Target, a DUF1983 domain-containing protein from Ramlibacter: MQVPHIFSPGFPSKANEVNENFAALAAAITDLEARVAAVEGAAPIPGKYFLMGYQTGLIPGGPGGAVIEGIVYTGNLTLGDGTTSGNVSAAITESKNELHISPSGSGRQFVQTPETIEGSWNTTSGAALALVMPSDPGQPPRTLRFARGAGRLFIGNHLNAGDGSSVMLFLIRTGNL

Starting minibinder, 68 residues: ERERKKFSVGGEYSKEFLEYIKENLTPEEIEEVFELIEEVGASEVDVYITRSGGKNDLIVAPSRSLRR

This is the structural model for those sequences.
């Protein structure tokens, strides 16, 4: 940012030029305040996001034993254009850390798996944001619901009664489409 | 010493999985693996095999993912 008038030592300053410099600074401050308010307020939902998450689960033991599993999700998510709904496209990595316990012994295993996900988003399912993703054939779609955090953040937490797992997810807006 | 293997199986079984169970499991254990896979019934299944002293411990479970 530059001001309209540069003053030199030993030369009288004019009141109108001083006032014009103050007006330019006030306009710049007003612009910065508007930009900060936009960041602190609700950014538009369509955009590019970083996804981060954590899931835990237990595979109950039988004669062959049990597996305790922790999964870290990381990746990029695009929420497509729309007012109350749109498309979802995601490229994520699932990083699974598993403790395998059996009658013959125990051990740990770490597996990373890339995954692409296509789906839809909406704001009409009783949450600030809902992501709807296809599941297995014959199963209903998976819906993940998020509360709006400060600025660019969505936070979701789900207990999955079907497999006894808990999932926590964060969506952090990183840019426009 | 113990050997631990995990295979993720879906519609088609990989050559690696089929060769491993043929070489390392008894016919009865092979039958058990496929019975467990069918019992789980998910589109993707994880098969865990722990071998120690010629004995195999088998765990079969649905593969977890964000959309399931």

The site lay mostly on the target's strands. Target residues H100 to G107 offered polar side chains and exposed backbone to the binder's own strands. The binder's C-terminal tail ran past the target's acidic E69, E115, D136 and D163, and set binder L66 against a hydrophobic patch that included target Y73, I92 and L169. Every structure here was computed, and every verdict on binding came from a prediction about the interface, with nothing measured.

## Design 1

The mutations were A to L at position 61 and R to F at position 64. The predicted result was poorer binding, with no reliable pose. Binder A61 had rested against target I59, and binder R64 had formed salt bridges with target E69 and D163. Phenylalanine cannot hydrogen-bond to those acids and leucine may have been too bulky, but the effects were not separated.

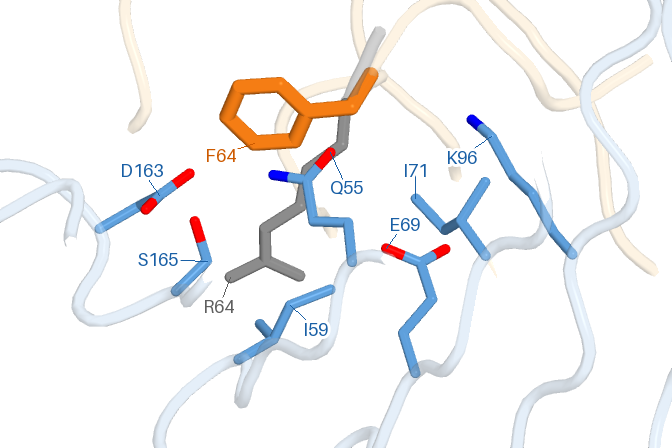
R to F at position 64, laid onto the earlier pose, with the old side chain gray, the new one orange and target residues including E69 and D163 blue. The close-ups each come from a single predicted structure, whose polar contacts are dashed; the text follows the consensus of the predictions, so the two can differ.

## Design 2

With D to E at position 57, R to H at position 64 and R to V at position 67 installed, the binder was predicted to be inferior. Binder D57 had hydrogen-bonded to target S102 and S104, while the arginines had paired with target E69, D163 and E115. Removing both positive charges may have cost too much here, though the model was too uncertain to show it.

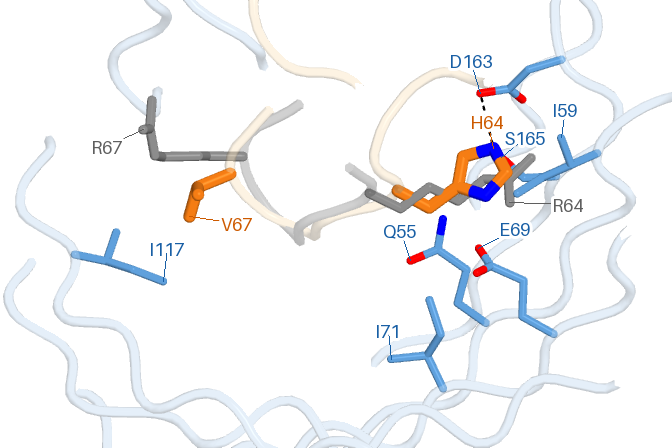
R to H at position 64 and R to V at position 67, with target E69, I117 and D163.

## Design 3

The form with I to L at position 49 and L to H at position 66 performed worse in prediction than the working design, still the starting sequence, and could not be placed with confidence. Binder I49 had made no steady contact, whereas binder L66 had nestled among target Y73, I92, I117, L144 and L169. A polar histidine probably suited that patch poorly, although the other mutation could have disturbed the fold.

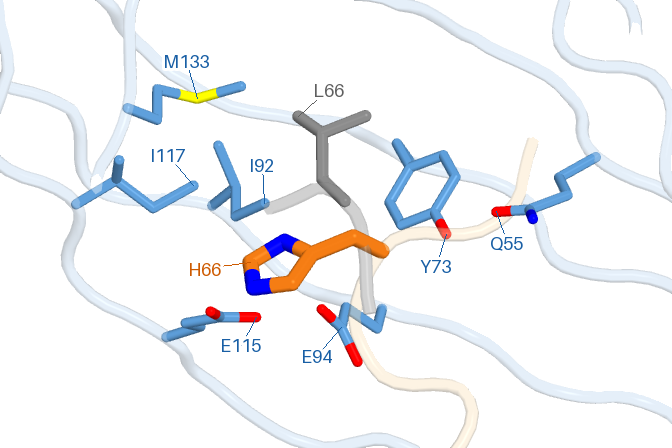
L to H at position 66, laid onto the earlier pose, with target Y73, I92 and I117.

## Design 4

After R to H at position 64 alone, binding was expected to stay about level. Histidine replaced the salt bridges to target E69 and D163 with hydrogen bonds to the same acids, and leaned on target I59. Hydrogen bonding apparently served about as well as a full charge. The mutation was not adopted at this stage.

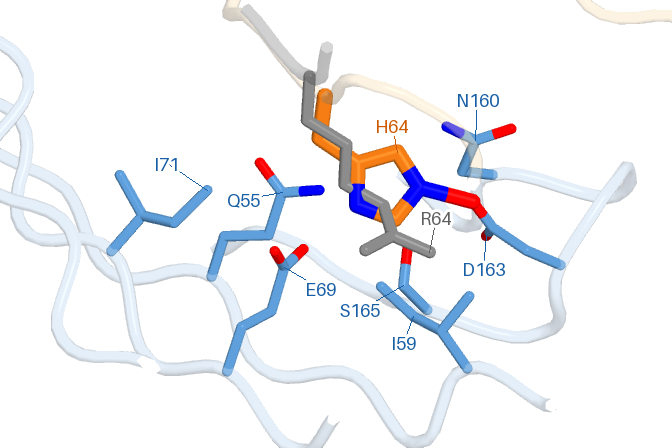
R to H at position 64, with target I59, E69 and D163.

## Design 5

Together, T to H at position 50 and S to K at position 52 strengthened the predicted interaction. Binder T50 had only hydrogen-bonded to target H100. Histidine kept that bond, added bonds to target S102 and the G105 backbone, and lay against target H100, I101, S102 and S106. Binder K52 settled on target S104, which the serine had only grazed. The longer side chains seemed to fill out this polar edge, and the pair entered the working design.

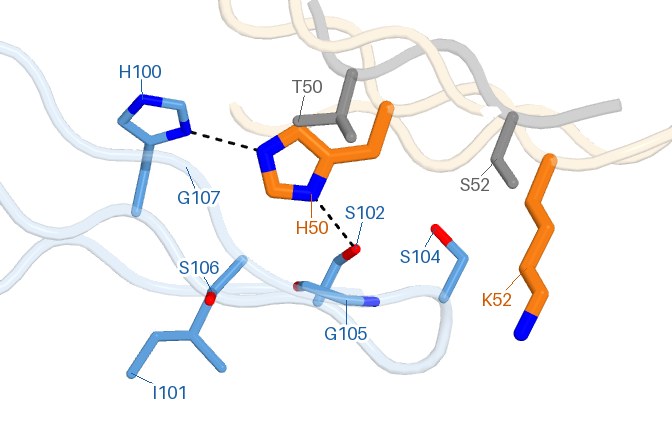
T to H at position 50 and S to K at position 52, with target H100, S102 and S104.

## Design 6

For R to E at position 68, the prediction came down to poorer binding. The binder's terminal arginine had lain against target D136. Glutamate put a negative charge beside that acid, and the neighboring binder R67 lost a hydrogen bond to the target S135 backbone. Repulsion was the likely cause.

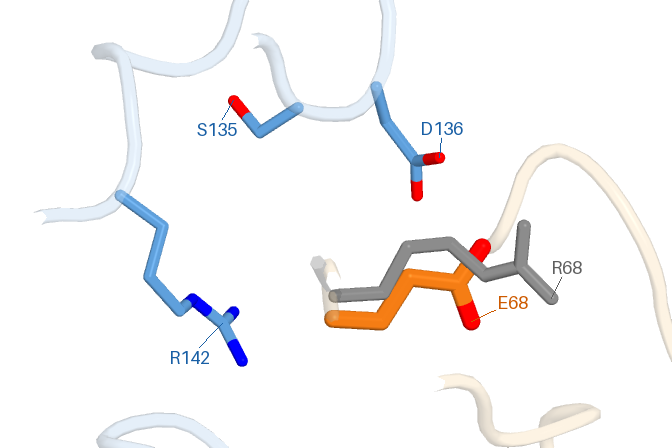
R to E at position 68, with target S135, D136 and R142.

## Design 7

With R to H at position 67 in place, the binder was modelled as roughly equivalent. Arginine had formed a salt bridge with target E115 and bonded to the backbone of target P134 and S135. Histidine hydrogen-bonded to E115 and touched target I117 and M133, while binder R68 took over the salt bridge, perhaps compensating. The working design was unchanged.

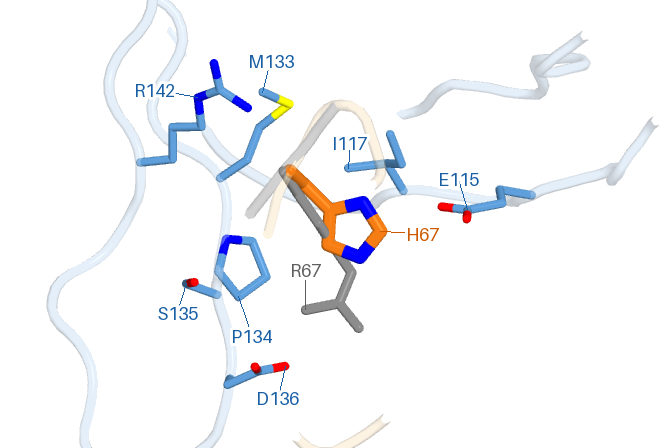
R to H at position 67, with target E115, I117 and M133.

## Design 8

Against the target, the form with S to F at position 63 was predicted to perform worse than the working design. Binder S63 had hydrogen-bonded to target K96, which phenylalanine hardly reached. The mutation appeared to give up a polar contact without gaining useful packing.

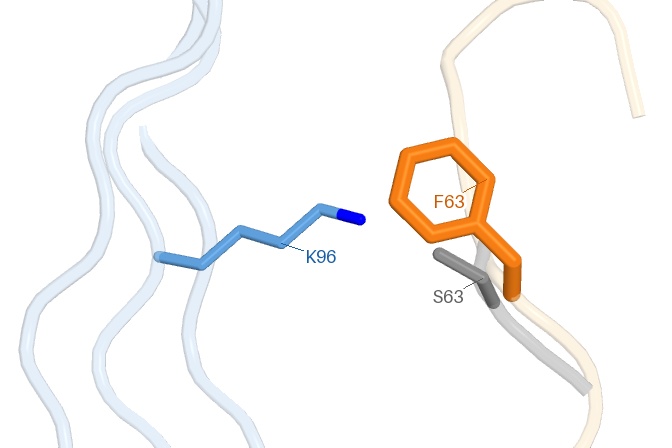
S to F at position 63, with target K96.

## Design 9

Once I to Y at position 59 and R to P at position 64 were made, binding was expected to fall sharply, and no dependable pose emerged. Binder I59 had fitted against target G61, G65, A66, H100 and S102, where tyrosine may have lacked room. Proline could not replace binder R64's salt bridges to target E69 and D163, and it also constrains the backbone. Either mutation could have been responsible.

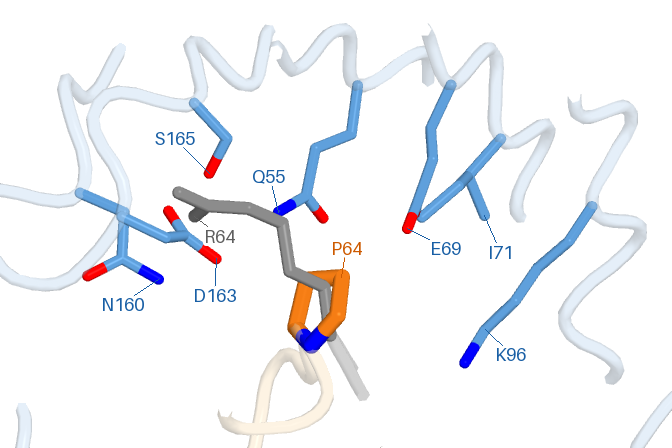
R to P at position 64, with target E69, K96 and D163.

## Design 10

The combination of L to K at position 36, A to N at position 42 and Y to A at position 48 greatly weakened the predicted interaction, leaving the pose unresolved. Binder L36 and A42 had only brushed the target, but binder Y48 had covered target V67 and H100 and hydrogen-bonded to target E98. Losing its ring and hydroxyl was the plainest explanation, though lysine in a binder helix may also have unsettled the fold.

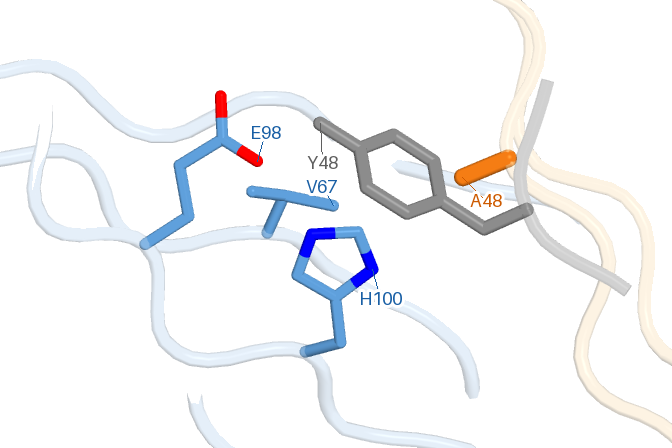
Y to A at position 48, with target V67, E98 and H100.

## Design 11

The verdict on R to F at position 2 was improved predicted binding. Binder R2 had no steady contact in the working design, whereas phenylalanine lay against target S104 and G105. Glycine leaves the backbone exposed, which probably gave the flat ring a surface to rest on. The mutation was kept.

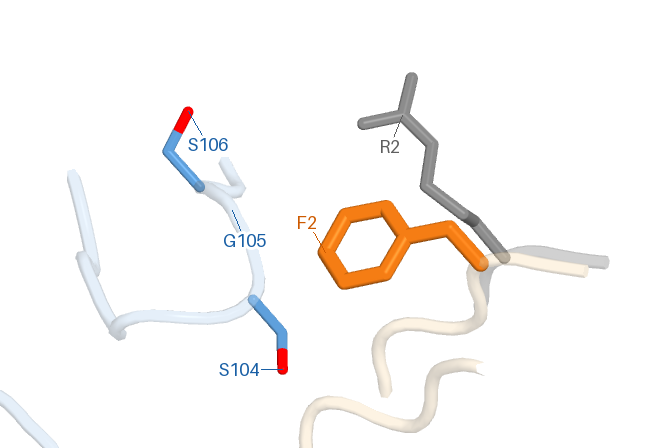
R to F at position 2, with target S104, G105 and S106.

## Design 12

Carrying K to L at position 6 and D to Y at position 57, the binder was predicted to be far inferior. Leucine still touched target Q109 but lost the lysine's salt bridge to target E98. Tyrosine lay along target S102, P103 and S104 without the aspartate's hydrogen bonds. Packing seemed a poor substitute for polar pairing, although each mutation's share was unknown.

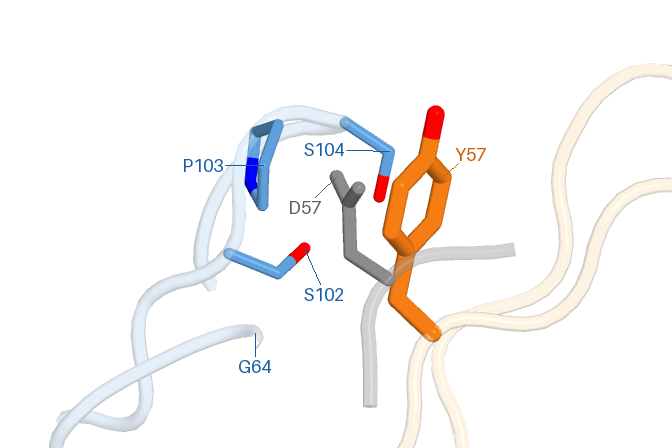
D to Y at position 57, with target S102, P103 and S104.

## Design 13

The form with K to R at position 6 and R to Y at position 68 performed far worse in prediction than the working design and had no trustworthy pose. Binder K6 and R68 had formed salt bridges with target E98 and D136, respectively. Tyrosine removed one positive charge, while arginine kept the other in a different shape. The old contacts alone did not explain so large a loss.

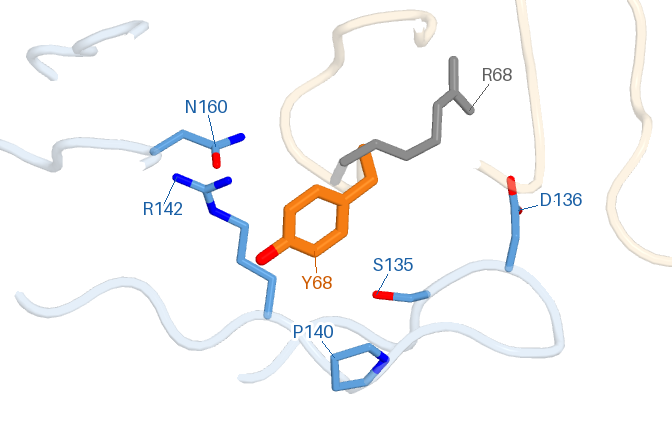
R to Y at position 68, with target S135, D136 and R142.

## Design 14

After G to K at position 11, D to E at position 57 and R to H at position 64, binding was expected to increase. Binder E57 preserved the hydrogen bonds to target S102 and S104 and packed more widely, reaching target P103. Binder H64 again traded salt bridges for hydrogen bonds to target E69 and D163, and position 11 still made no steady contact. Since H64 alone had been neutral earlier, the longer acid was a plausible but unproven source of the gain. All three were carried forward.

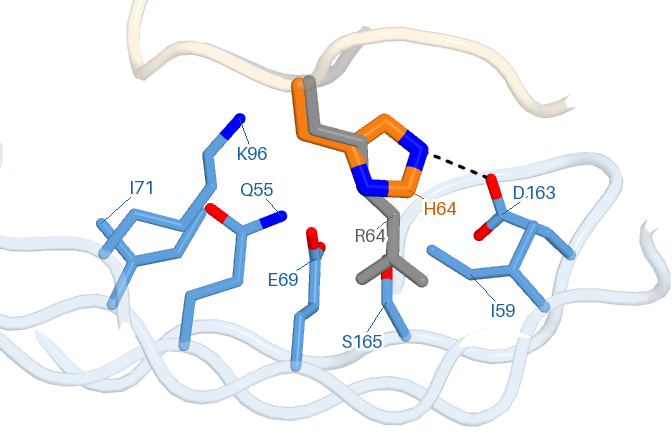
R to H at position 64, with target I59, E69, K96 and D163.

## Design 15

Combining I to Y at position 59, R to K at position 67 and R to Q at position 68 severely weakened the predicted interaction, and the binder's placement became uncertain. Tyrosine again may have crowded the space that binder I59 had occupied beside target G61, G65 and H100. Lysine could in principle still pair with target E115, but glutamine could not keep the salt bridge to target D136. No single cause was established.

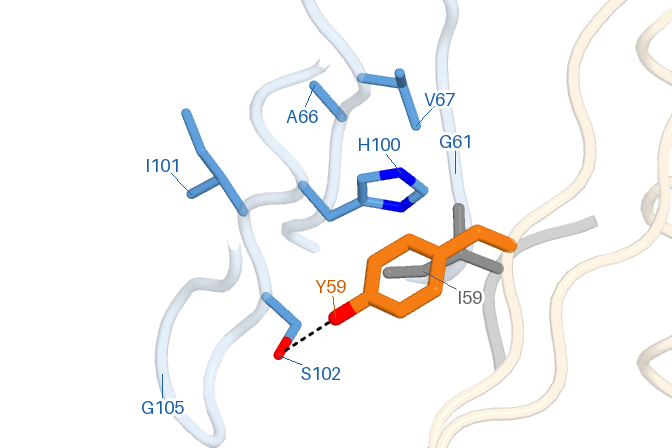
I to Y at position 59, with target G61, A66, H100 and S102.

## Design 16

For R to K at position 4, V to A at position 60 and R to F at position 68, the forecast was much poorer binding, in a shifted pose. Binder F68 left target D136 for the hydrophobic patch around target Y73, I92 and L169, and binder A60 paired its backbone with target G62 instead of G61. Binder K4 left the target S106 backbone and paired with target E98, close to the like charge of target K96, while binder K6 lost its bridge to E98. The new packing apparently did not repay the change of register.

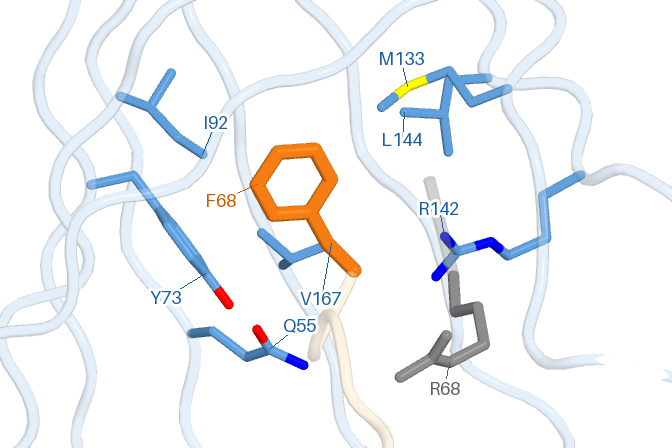
R to F at position 68, with the old binder laid onto the new pose and target Y73, I92 and L144 drawn.

## Design 17

With Y to F at position 48 and H to R at position 50 installed, the binder was computed to be far inferior, with no convincing pose. Phenylalanine lacked the hydroxyl that had bonded to target E98. Arginine, long and flexible, probably could not reproduce the histidine's fit against target H100, S102 and S106. Either loss, or both, may have mattered.

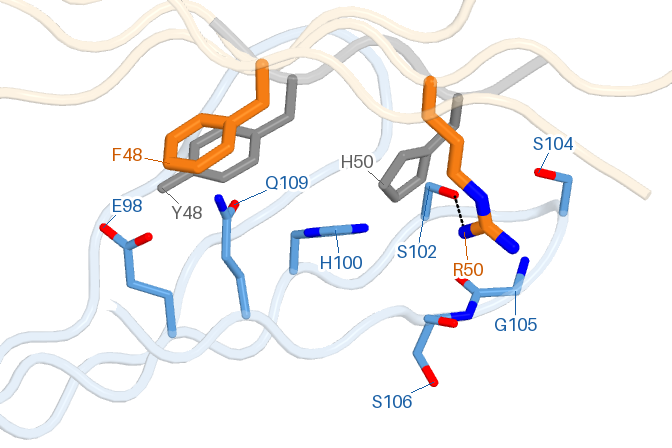
H to R at position 50 and Y to F at position 48, with target E98, H100 and S102.

## Design 18

The form with R to E at position 4 and R to V at position 67 was predicted to outperform the working design. Binder E4 gave up the arginine's bond to the target S106 backbone, but hydrogen-bonded to target Q109 and lay against target H100 and G107. Binder V67 exchanged the salt bridge to target E115 for packing against E115 and target I117. Closer fit may have outweighed the lost bonds, and both mutations were kept.

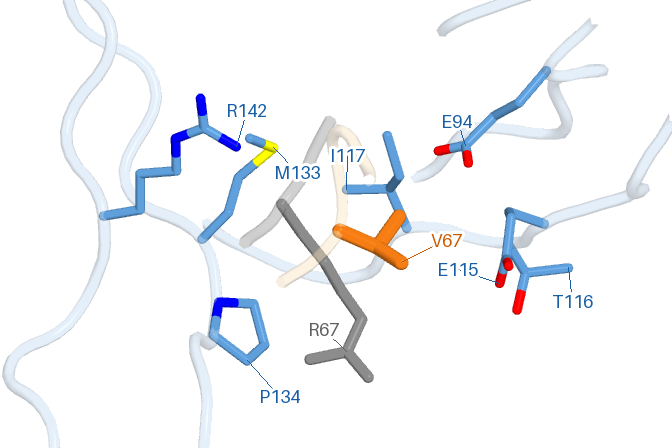
R to V at position 67, with target E115, I117 and M133.

## The final design

Design 18 was the best overall, with a confidently modelled interface and far better predicted binding than the start. It included all three mutations that had fared worse together in design 2, which suggested that their value depended on the surrounding sequence.

Final sequence: EFEEKKFSVGKEYSKEFLEYIKENLTPEEIEEVFELIEEVGASEVDVYIHRKGGKNELIVAPSHSLVR

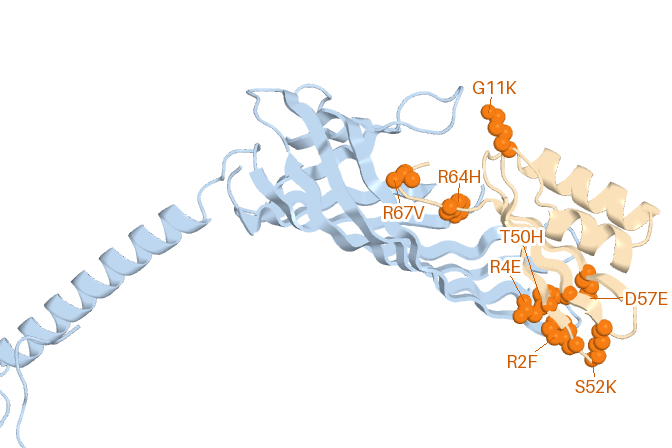
The final complex, with the target pale blue, the binder pale orange and the side chains that differ from the start as orange spheres.

Along target H100 to Q109, the predictions favored close packing with well-placed hydrogen bonds: an aromatic ring at binder position 2, histidine at 50, and acids at 4 and 57, with lysine at 52 alongside. Binder K6 and Y48 paired with target E98, and I59 fitted the glycine-rich stretch of the target. In the tail, the favored designs had serine at 63, a hydrogen-bond donor at 64 for target E69 and D163, and leucine at 66 for the hydrophobic patch, while 67 accepted arginine, histidine or valine.

The clearest things to avoid, each predicted to weaken binding on its own, were glutamate at binder position 68 beside target D136 and phenylalanine at 63. On the less certain evidence of combined mutations, the predictions also disfavored aromatic side chains at 57, 59 and 68, phenylalanine or proline at 64, histidine at 66, and replacing binder K6, Y48 or H50.